# Side-chain changes in a minibinder for a TonB C-terminal domain-containing protein

The starting design is a 66-residue minibinder that sits against a TonB C-terminal domain-containing protein from Xanthobacteraceae. All structures and outcomes here are computed, and none rests on a binding measurement.

Target sequence: MSGALAKLWLGFTFAMAFALASPAGFALEARLPVNAVPVGTMDELGKALFACWAPPVGTEGSEITFRFGLTAKGELRGKPLASYSVLTGSKERQRAFVEAALLALSRCTPVRMTEQFARVAASRVLILRFVSGERRA

Starting design: MKKYLELQEPPEDPPELLRMRIEDKLNEDVSSVDDMIDKLELYRKIFKKLGYKPNPDKHSYYKPKQ

Modelled complex:
Amino acid sequence: MSGALAKLWLGFTFAMAFALASPAGFALEARLPVNAVPVGTMDELGKALFACWAPPVGTEGSEITFRFGLTAKGELRGKPLASYSVLTGSKERQRAFVEAALLALSRCTPVRMTEQFARVAASRVLILRFVSGERRA
Amino acid sequence: MKKYLELQEPPEDPPELLRMRIEDKLNEDVSSVDDMIDKLELYRKIFKKLGYKPNPDKHSYYKPKQ
């Protein structure tokens, strides 16, 4: 009798502990997504990620490109990889530029995505370009 | 074409595959922003020695055909 009741409570406790220890639970409360409306296209994703881009003064002409991934929850998957750059100015201006780009990715993730779009985006490597003094054609 | 956010395409030829492998390798141990900047300069030197040219429109390096 005690074995059956103990199994039930210990089993539920173990399952509850496992559920509480689930990856979703560990980081759930740390960061809310920055966007109210889920993004459903690459254009919308780009706008959401760039909302946090603030190029530092005096860094005009610099650019950097990152390769990175998102989880299905819109979180950065590991560290972004720098793949291409044109860095101008002093080392201090270059550092400020690169730090601002990394901060933009950090501050605008997690990004809320529709379930359908998350399946596409989370399975692919994304390429994001930051440019100071950006001009659109 | 969106200049700032794209999906990565698979490499089209051996020079593109090599470029991506070099990028992956040099990013394995990036420890700080300063280290990242130093490695980006090392990229430029390595790719120049290997005969690559920058392609600003694709935000990458490419190897011209010989």

The binder's first strand and its flanking residues pair with the target backbone at V125, I127 and R129. Its first helix presents acidic side chains to target R67, and its second lies across a surface that includes target F66, A82 and V98. Two later strands meet target Y84.

## 1. L7P

Binder L7, in the first strand, touches target M42 and R124. Proline here is predicted to be harmless, and the start remains the running best. The ring reaches both partners, which may explain the tolerance.

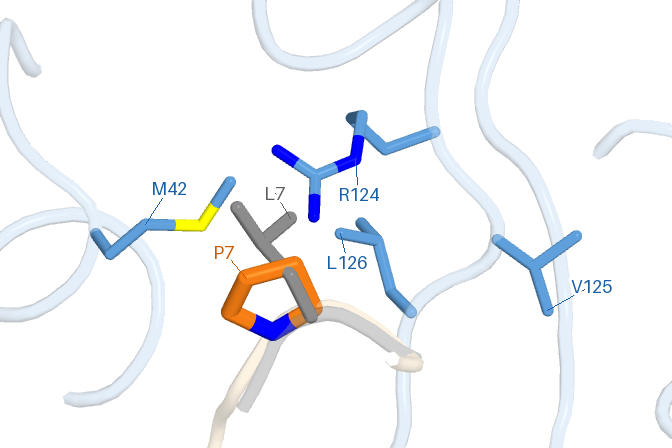
L7P beside target M42, R124, V125 and L126, with the old side chain gray, the new one orange and target residues blue. These views use one predicted model apiece and draw its polar contacts as dashes; some don't hold up in repeat predictions, and the text doesn't count them.

## 2. H59G

Binder H59, in the third strand, lies against target T65, Y84 and R129 and hydrogen-bonds to R129. With glycine, the design comes out ahead in the prediction and becomes the running best.

The G59 backbone bonds to target T65, the backbones of binder P56 and D57 bond to target R129, and binder E9 gains a salt bridge with target R124. Removing the side chain probably lets the neighboring loop settle against the target.

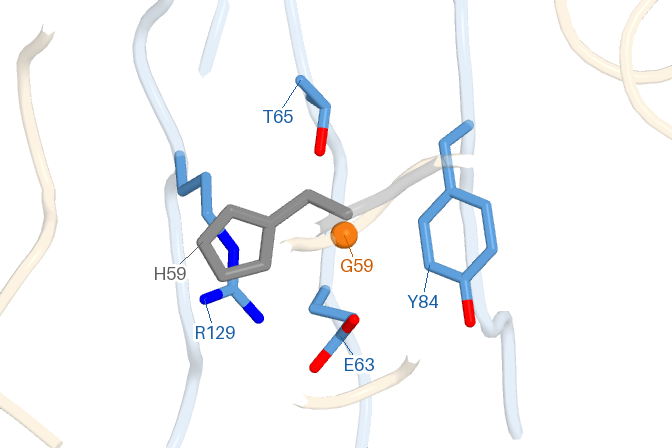
H59G with target E63, T65, Y84 and R129.

## 3. L5A

Alanine replaces binder L5, a first-strand residue nestled among target M42, L45, G46, F68 and L128. Predicted affinity is lower.

The pose shifts, placing A5 against target F50, W53 and F130, and binder Y4 and E6 lose their backbone pairing with the target. Leucine's hydrophobic bulk seems to hold the strand in register.

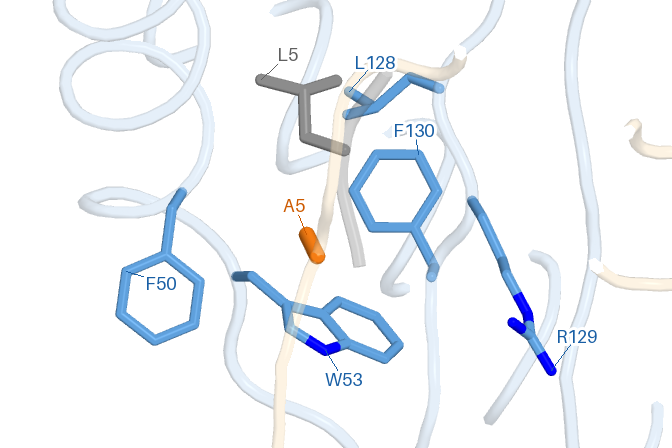
L5A, with the old binder laid onto the new pose, near target F50, W53, L128 and F130.

## 4. M20L+E23P

In the binder's first helix, M20 grazes target R67, while E23 forms a salt bridge with it and touches target S83. The double change underperforms in silico.

Neither new residue keeps a stable contact, and binder Y43 loses target A82 and S83. Proline removes a charge partner and may distort the helix, though its effect is not isolated.

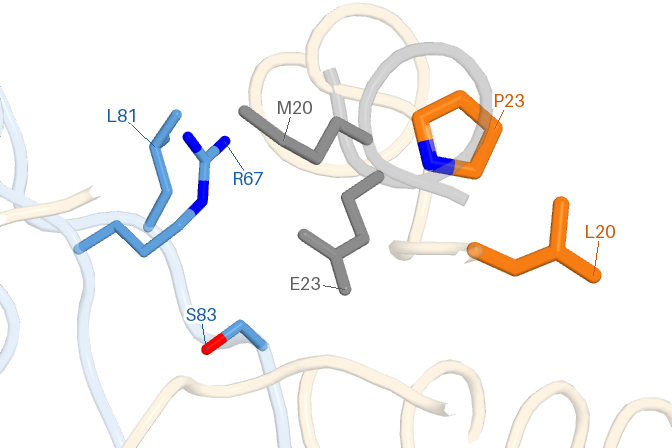
M20L+E23P with target R67, L81 and S83.

## 5. N27L+V33Y

Binder N27, in the first helix, touches target L81 and bonds to the A82 backbone; binder V33, in the second, rests against target R95, V98 and E99. This design comes out behind in the prediction.

L27 stays in contact but loses the hydrogen bond, and Y33 exchanges target V98 for L102. Either the missing bond or the bulky ring could be responsible.

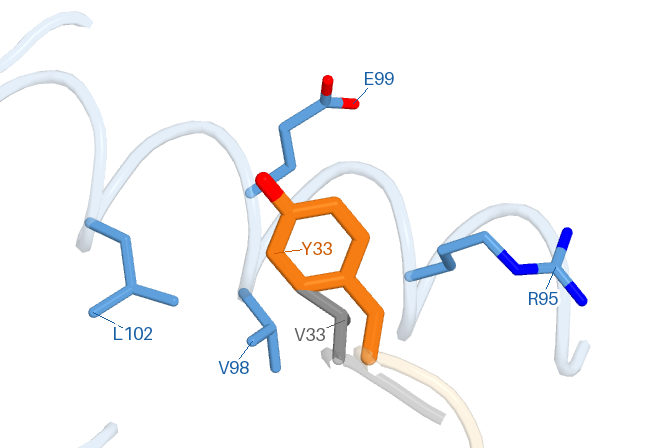
V33Y with target R95, V98, E99 and L102.

## 6. V30D+P54A

Binder loop residue V30 brushes target K79, and second-strand P54 leans on target Y84. Together, the changes are predicted to be harmful.

The D30 backbone bonds to K79 and A54 still meets Y84, but binder Y4 loses its backbone bond to target R129. Losing proline's rigidity might loosen the fit, although the two changes cannot be separated.

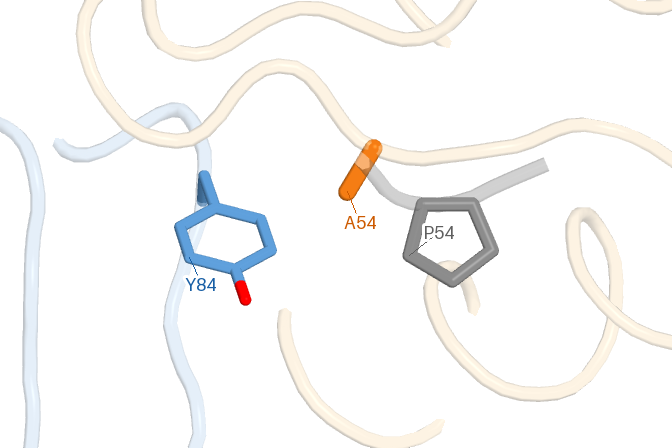
P54A with target Y84.

## 7. Q8E

Just past the first strand, binder Q8 hydrogen-bonds to target R67 and lies over target V125 and I127. Glutamate leaves predicted affinity about level and is not kept. It preserves the packing and backbone bonds and forms a salt bridge with R67, apparently an even trade for the hydrogen bond.

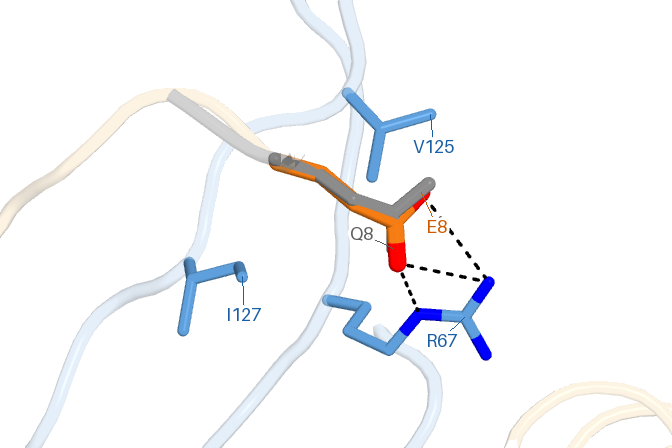
Q8E with target R67, V125 and I127.

## 8. G59D

Aspartate replaces binder G59, whose backbone bonds to target T65. The design underperforms the running best in silico.

D59 forms a salt bridge with target R129, but binder P56 and D57 lose their backbone bonds to that arginine. The new side chain appears to compete with the loop.

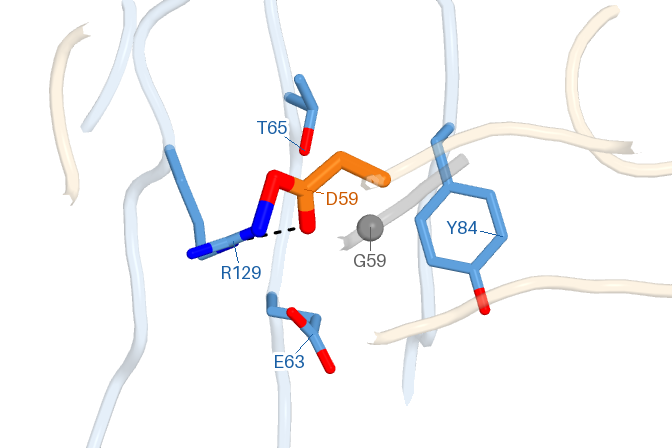
G59D with target E63, T65, Y84 and R129.

## 9. Y4D

Binder Y4, just before the first strand, touches target F50 and V131 and pairs with the target backbone at R129. Aspartate is predicted to be harmless but is not carried forward. D4 retains the F50 contact and the pairing, suggesting that the ring is dispensable.

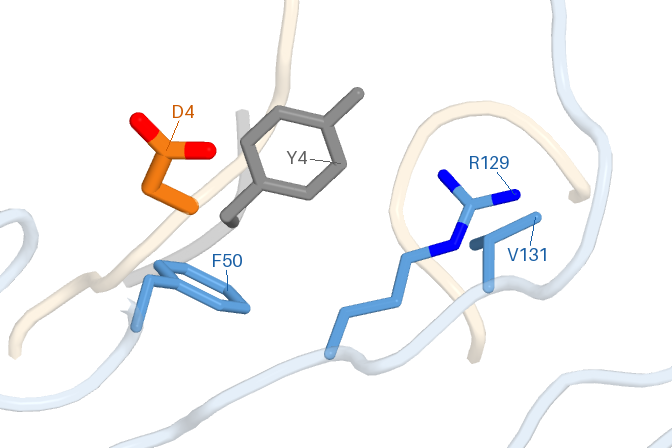
Y4D with target F50, R129 and V131.

## 10. M20Y+K58I

Binder M20 and loop residue K58 only skim target R67 and R129, respectively. The design ties in the prediction, so the running best stands. Both replacements remain peripheral, with I58 also brushing target T65, which probably leaves them little influence.

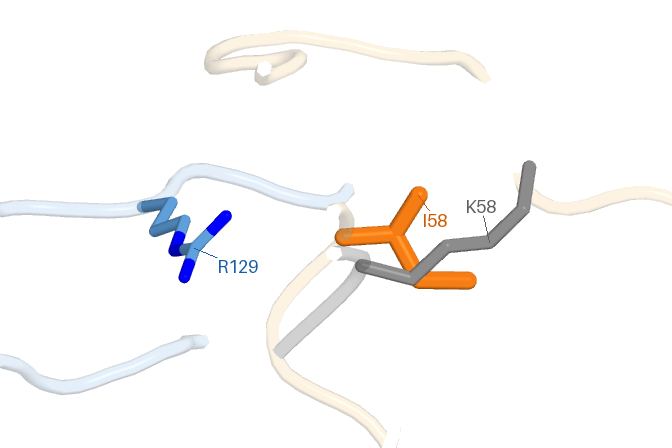
K58I with target R129.

## 11. Y4F

This change removes the hydroxyl from binder Y4, next to target F50 and V131. Predicted affinity is essentially unchanged, and tyrosine stays. F4 touches target F50 and R129 and keeps the backbone pairing, which again seems more important than the side chain.

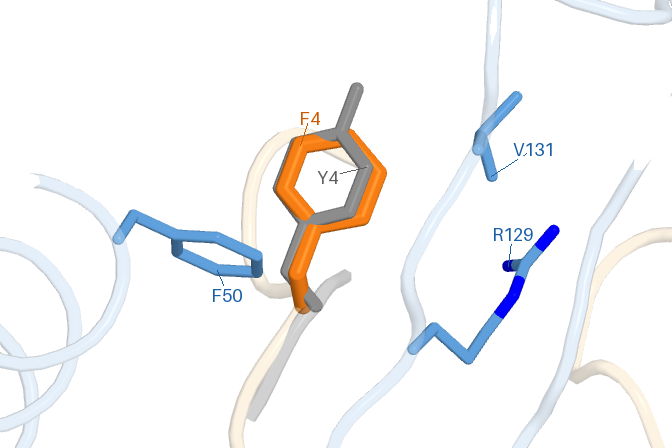
Y4F with target F50, R129 and V131.

## 12. L7F+M20Y

Binder L7 contacts target M42 and R124, while binder M20 hardly reaches target R67. The pair outperforms in silico and joins H59G in the running best.

F7 keeps leucine's partners and adds target V120, A121 and L126, whereas Y20 stays marginal. Fuller coverage of this hydrophobic patch is the likely reason, particularly as M20Y brings no gain alongside K58I, but L7F is not tested alone.

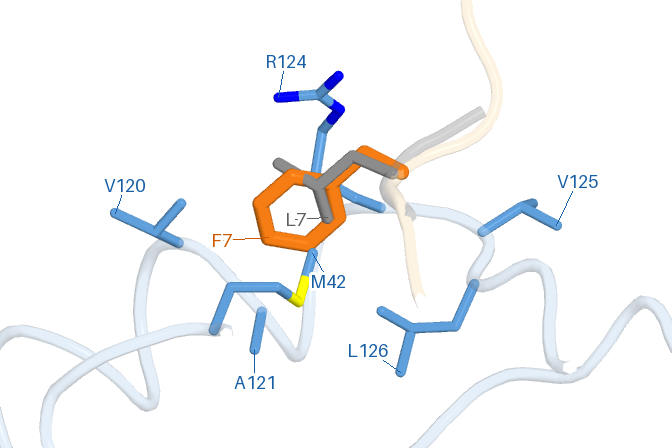
L7F with target M42, V120, A121, R124, V125 and L126.

## 13. V33R

Arginine replaces binder V33 against target R95, V98 and E99. The change is predicted to be harmful.

R33 gains a salt bridge with E99 and keeps V98 but loses R95. A long, positive side chain may suit this spot beside a target arginine less well than compact valine.

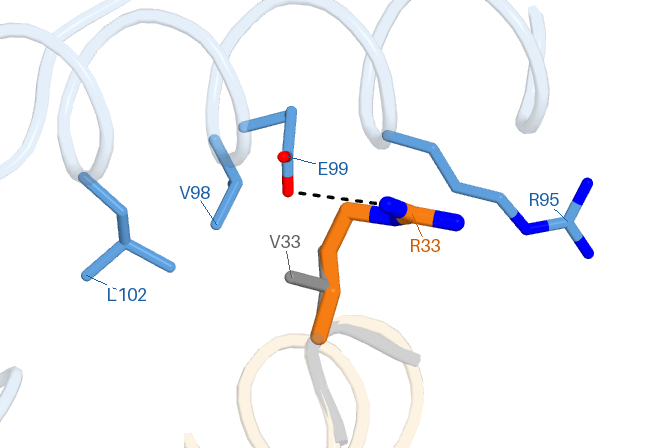
V33R with target R95, V98, E99 and L102.

## 14. V33D

The same binder valine, seated on target R95, V98 and E99, becomes aspartate. Predicted affinity is far lower.

D33 gives up those contacts for a salt bridge with target K79. With either charge, an ion pair seems a poor substitute for nonpolar packing here.

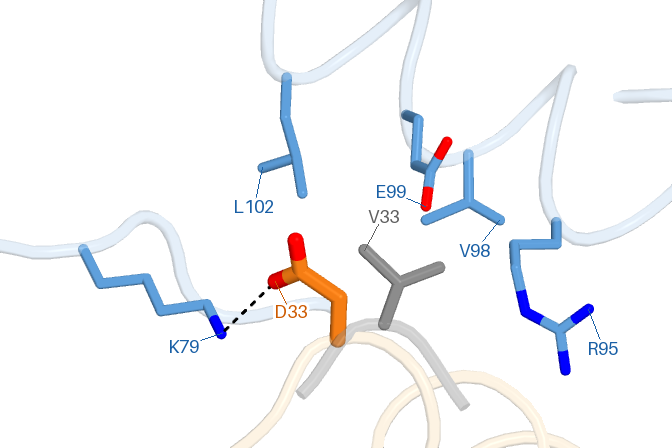
V33D with target K79, R95, V98, E99 and L102.

## 15. D13T

Binder D13 lies in a loop without lasting target contact. Threonine is neutral in the prediction and is not retained. It too stays clear of the target, presumably explaining the indifference.

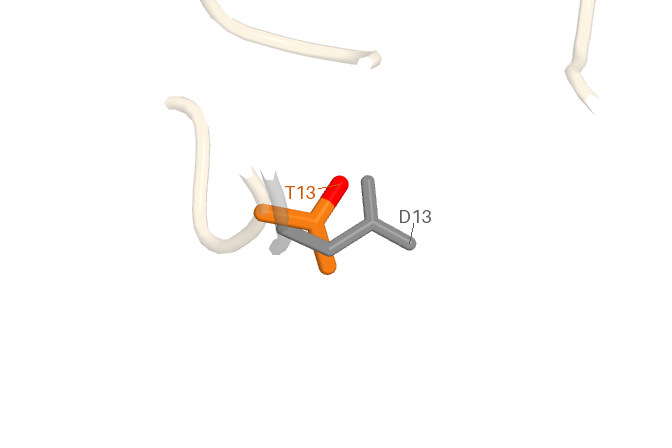
D13T, with no target residue near enough to draw.

## 16. G59P

Proline replaces binder G59, which is bonded through its backbone to target T65. The design performs about equally in silico, and glycine stays.

P59 touches target T65 and R129, while contacts near the binder's N-terminus rearrange. A compact, uncharged ring appears to fit the available space.

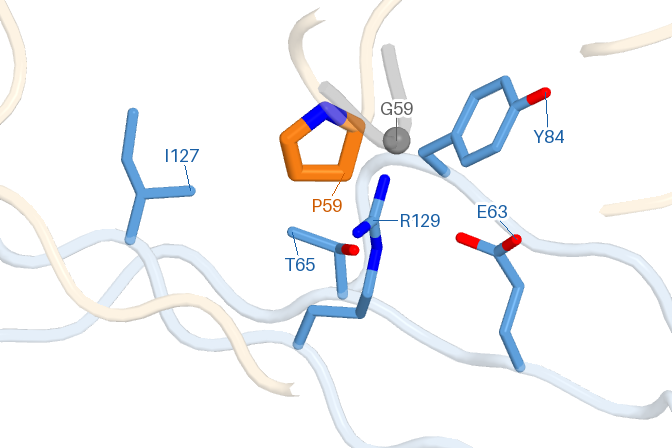
G59P with target E63, T65, Y84, I127 and R129.

## 17. G59R

Binder G59, beside target T65, now becomes arginine. This design comes out behind in the prediction.

R59 reaches target T65, Y84 and R129, much as histidine does in the start, and binder P56 loses its bond to R129. Crowding and repulsion between the arginines are plausible causes.

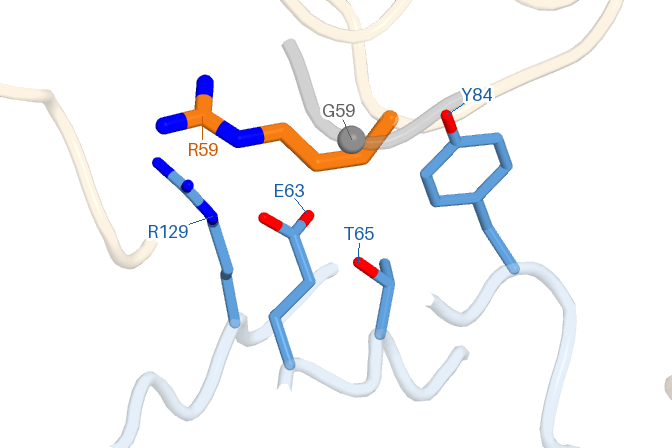
G59R with target E63, T65, Y84 and R129.

## 18. Y43M

Binder Y43, in the second helix, touches target S83 and hydrogen-bonds to the backbone of target A82. Methionine is predicted to be helpful and enters the running best.

M43 keeps the S83 contact and loses the bond. The contacts do not explain the gain.

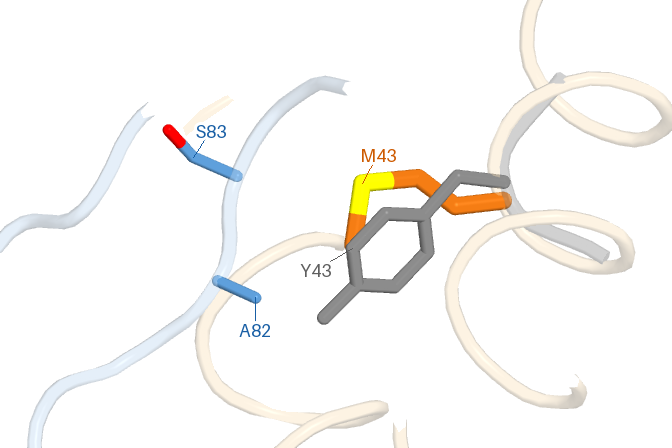
Y43M with target A82 and S83.

## 19. Q8Y+E23H

Binder Q8 lies over target V125 and I127, and binder E23 pairs its charge with target R67. The design comes out far behind in the prediction.

Both new rings press against R67, and H23 hydrogen-bonds to it, but the salt bridge is gone, as are binder backbone bonds from V30 and P56. Surrounding R67 with bulk while removing a countercharge may be costly, though neither change is isolated.

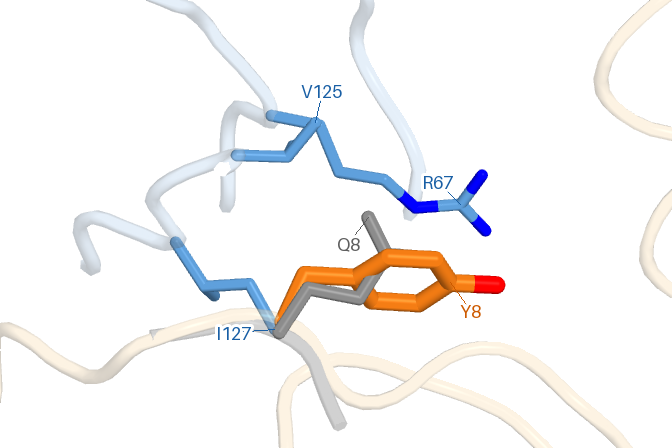
Q8Y with target R67, V125 and I127.

## The best design and what the target favors

Design 18, carrying L7F+M20Y+Y43M+H59G, is best overall. It comes out far ahead of the start in the prediction, with a confidently modelled interface.

Final sequence: MKKYLEFQEPPEDPPELLRYRIEDKLNEDVSSVDDMIDKLELMRKIFKKLGYKPNPDKGSYYKPKQ

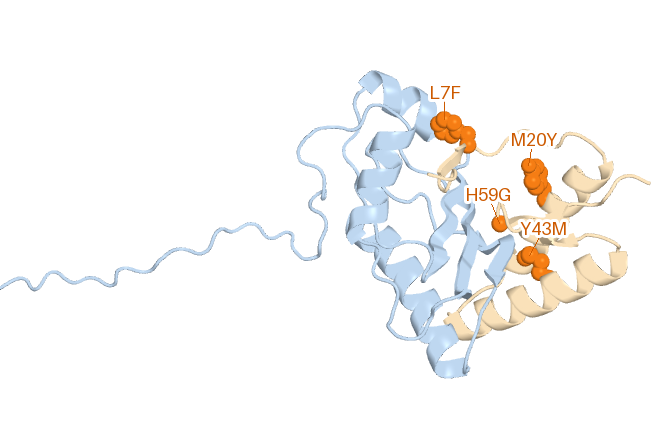
The final complex, with the target pale blue, the binder pale orange and side chains that differ from the start as orange spheres.

The predictions favor a binder strand paired with the target backbone and anchored by large hydrophobic residues: leucine at binder position 5 and probably phenylalanine at 7. In the binder's helices, they favor compact, nonpolar valine at 33 and methionine over tyrosine at 43. Paired changes suggest, less firmly, keeping an acid at 23 for target R67 and a hydrogen-bonding side chain at 27.

Binder position 59 does best in silico with glycine or proline, while 4 and 13 tolerate the replacements tried and 8 accepts glutamine or glutamate. The predictions disfavor shortening L5 and placing either charge at 33 or 59, even where a new salt bridge forms.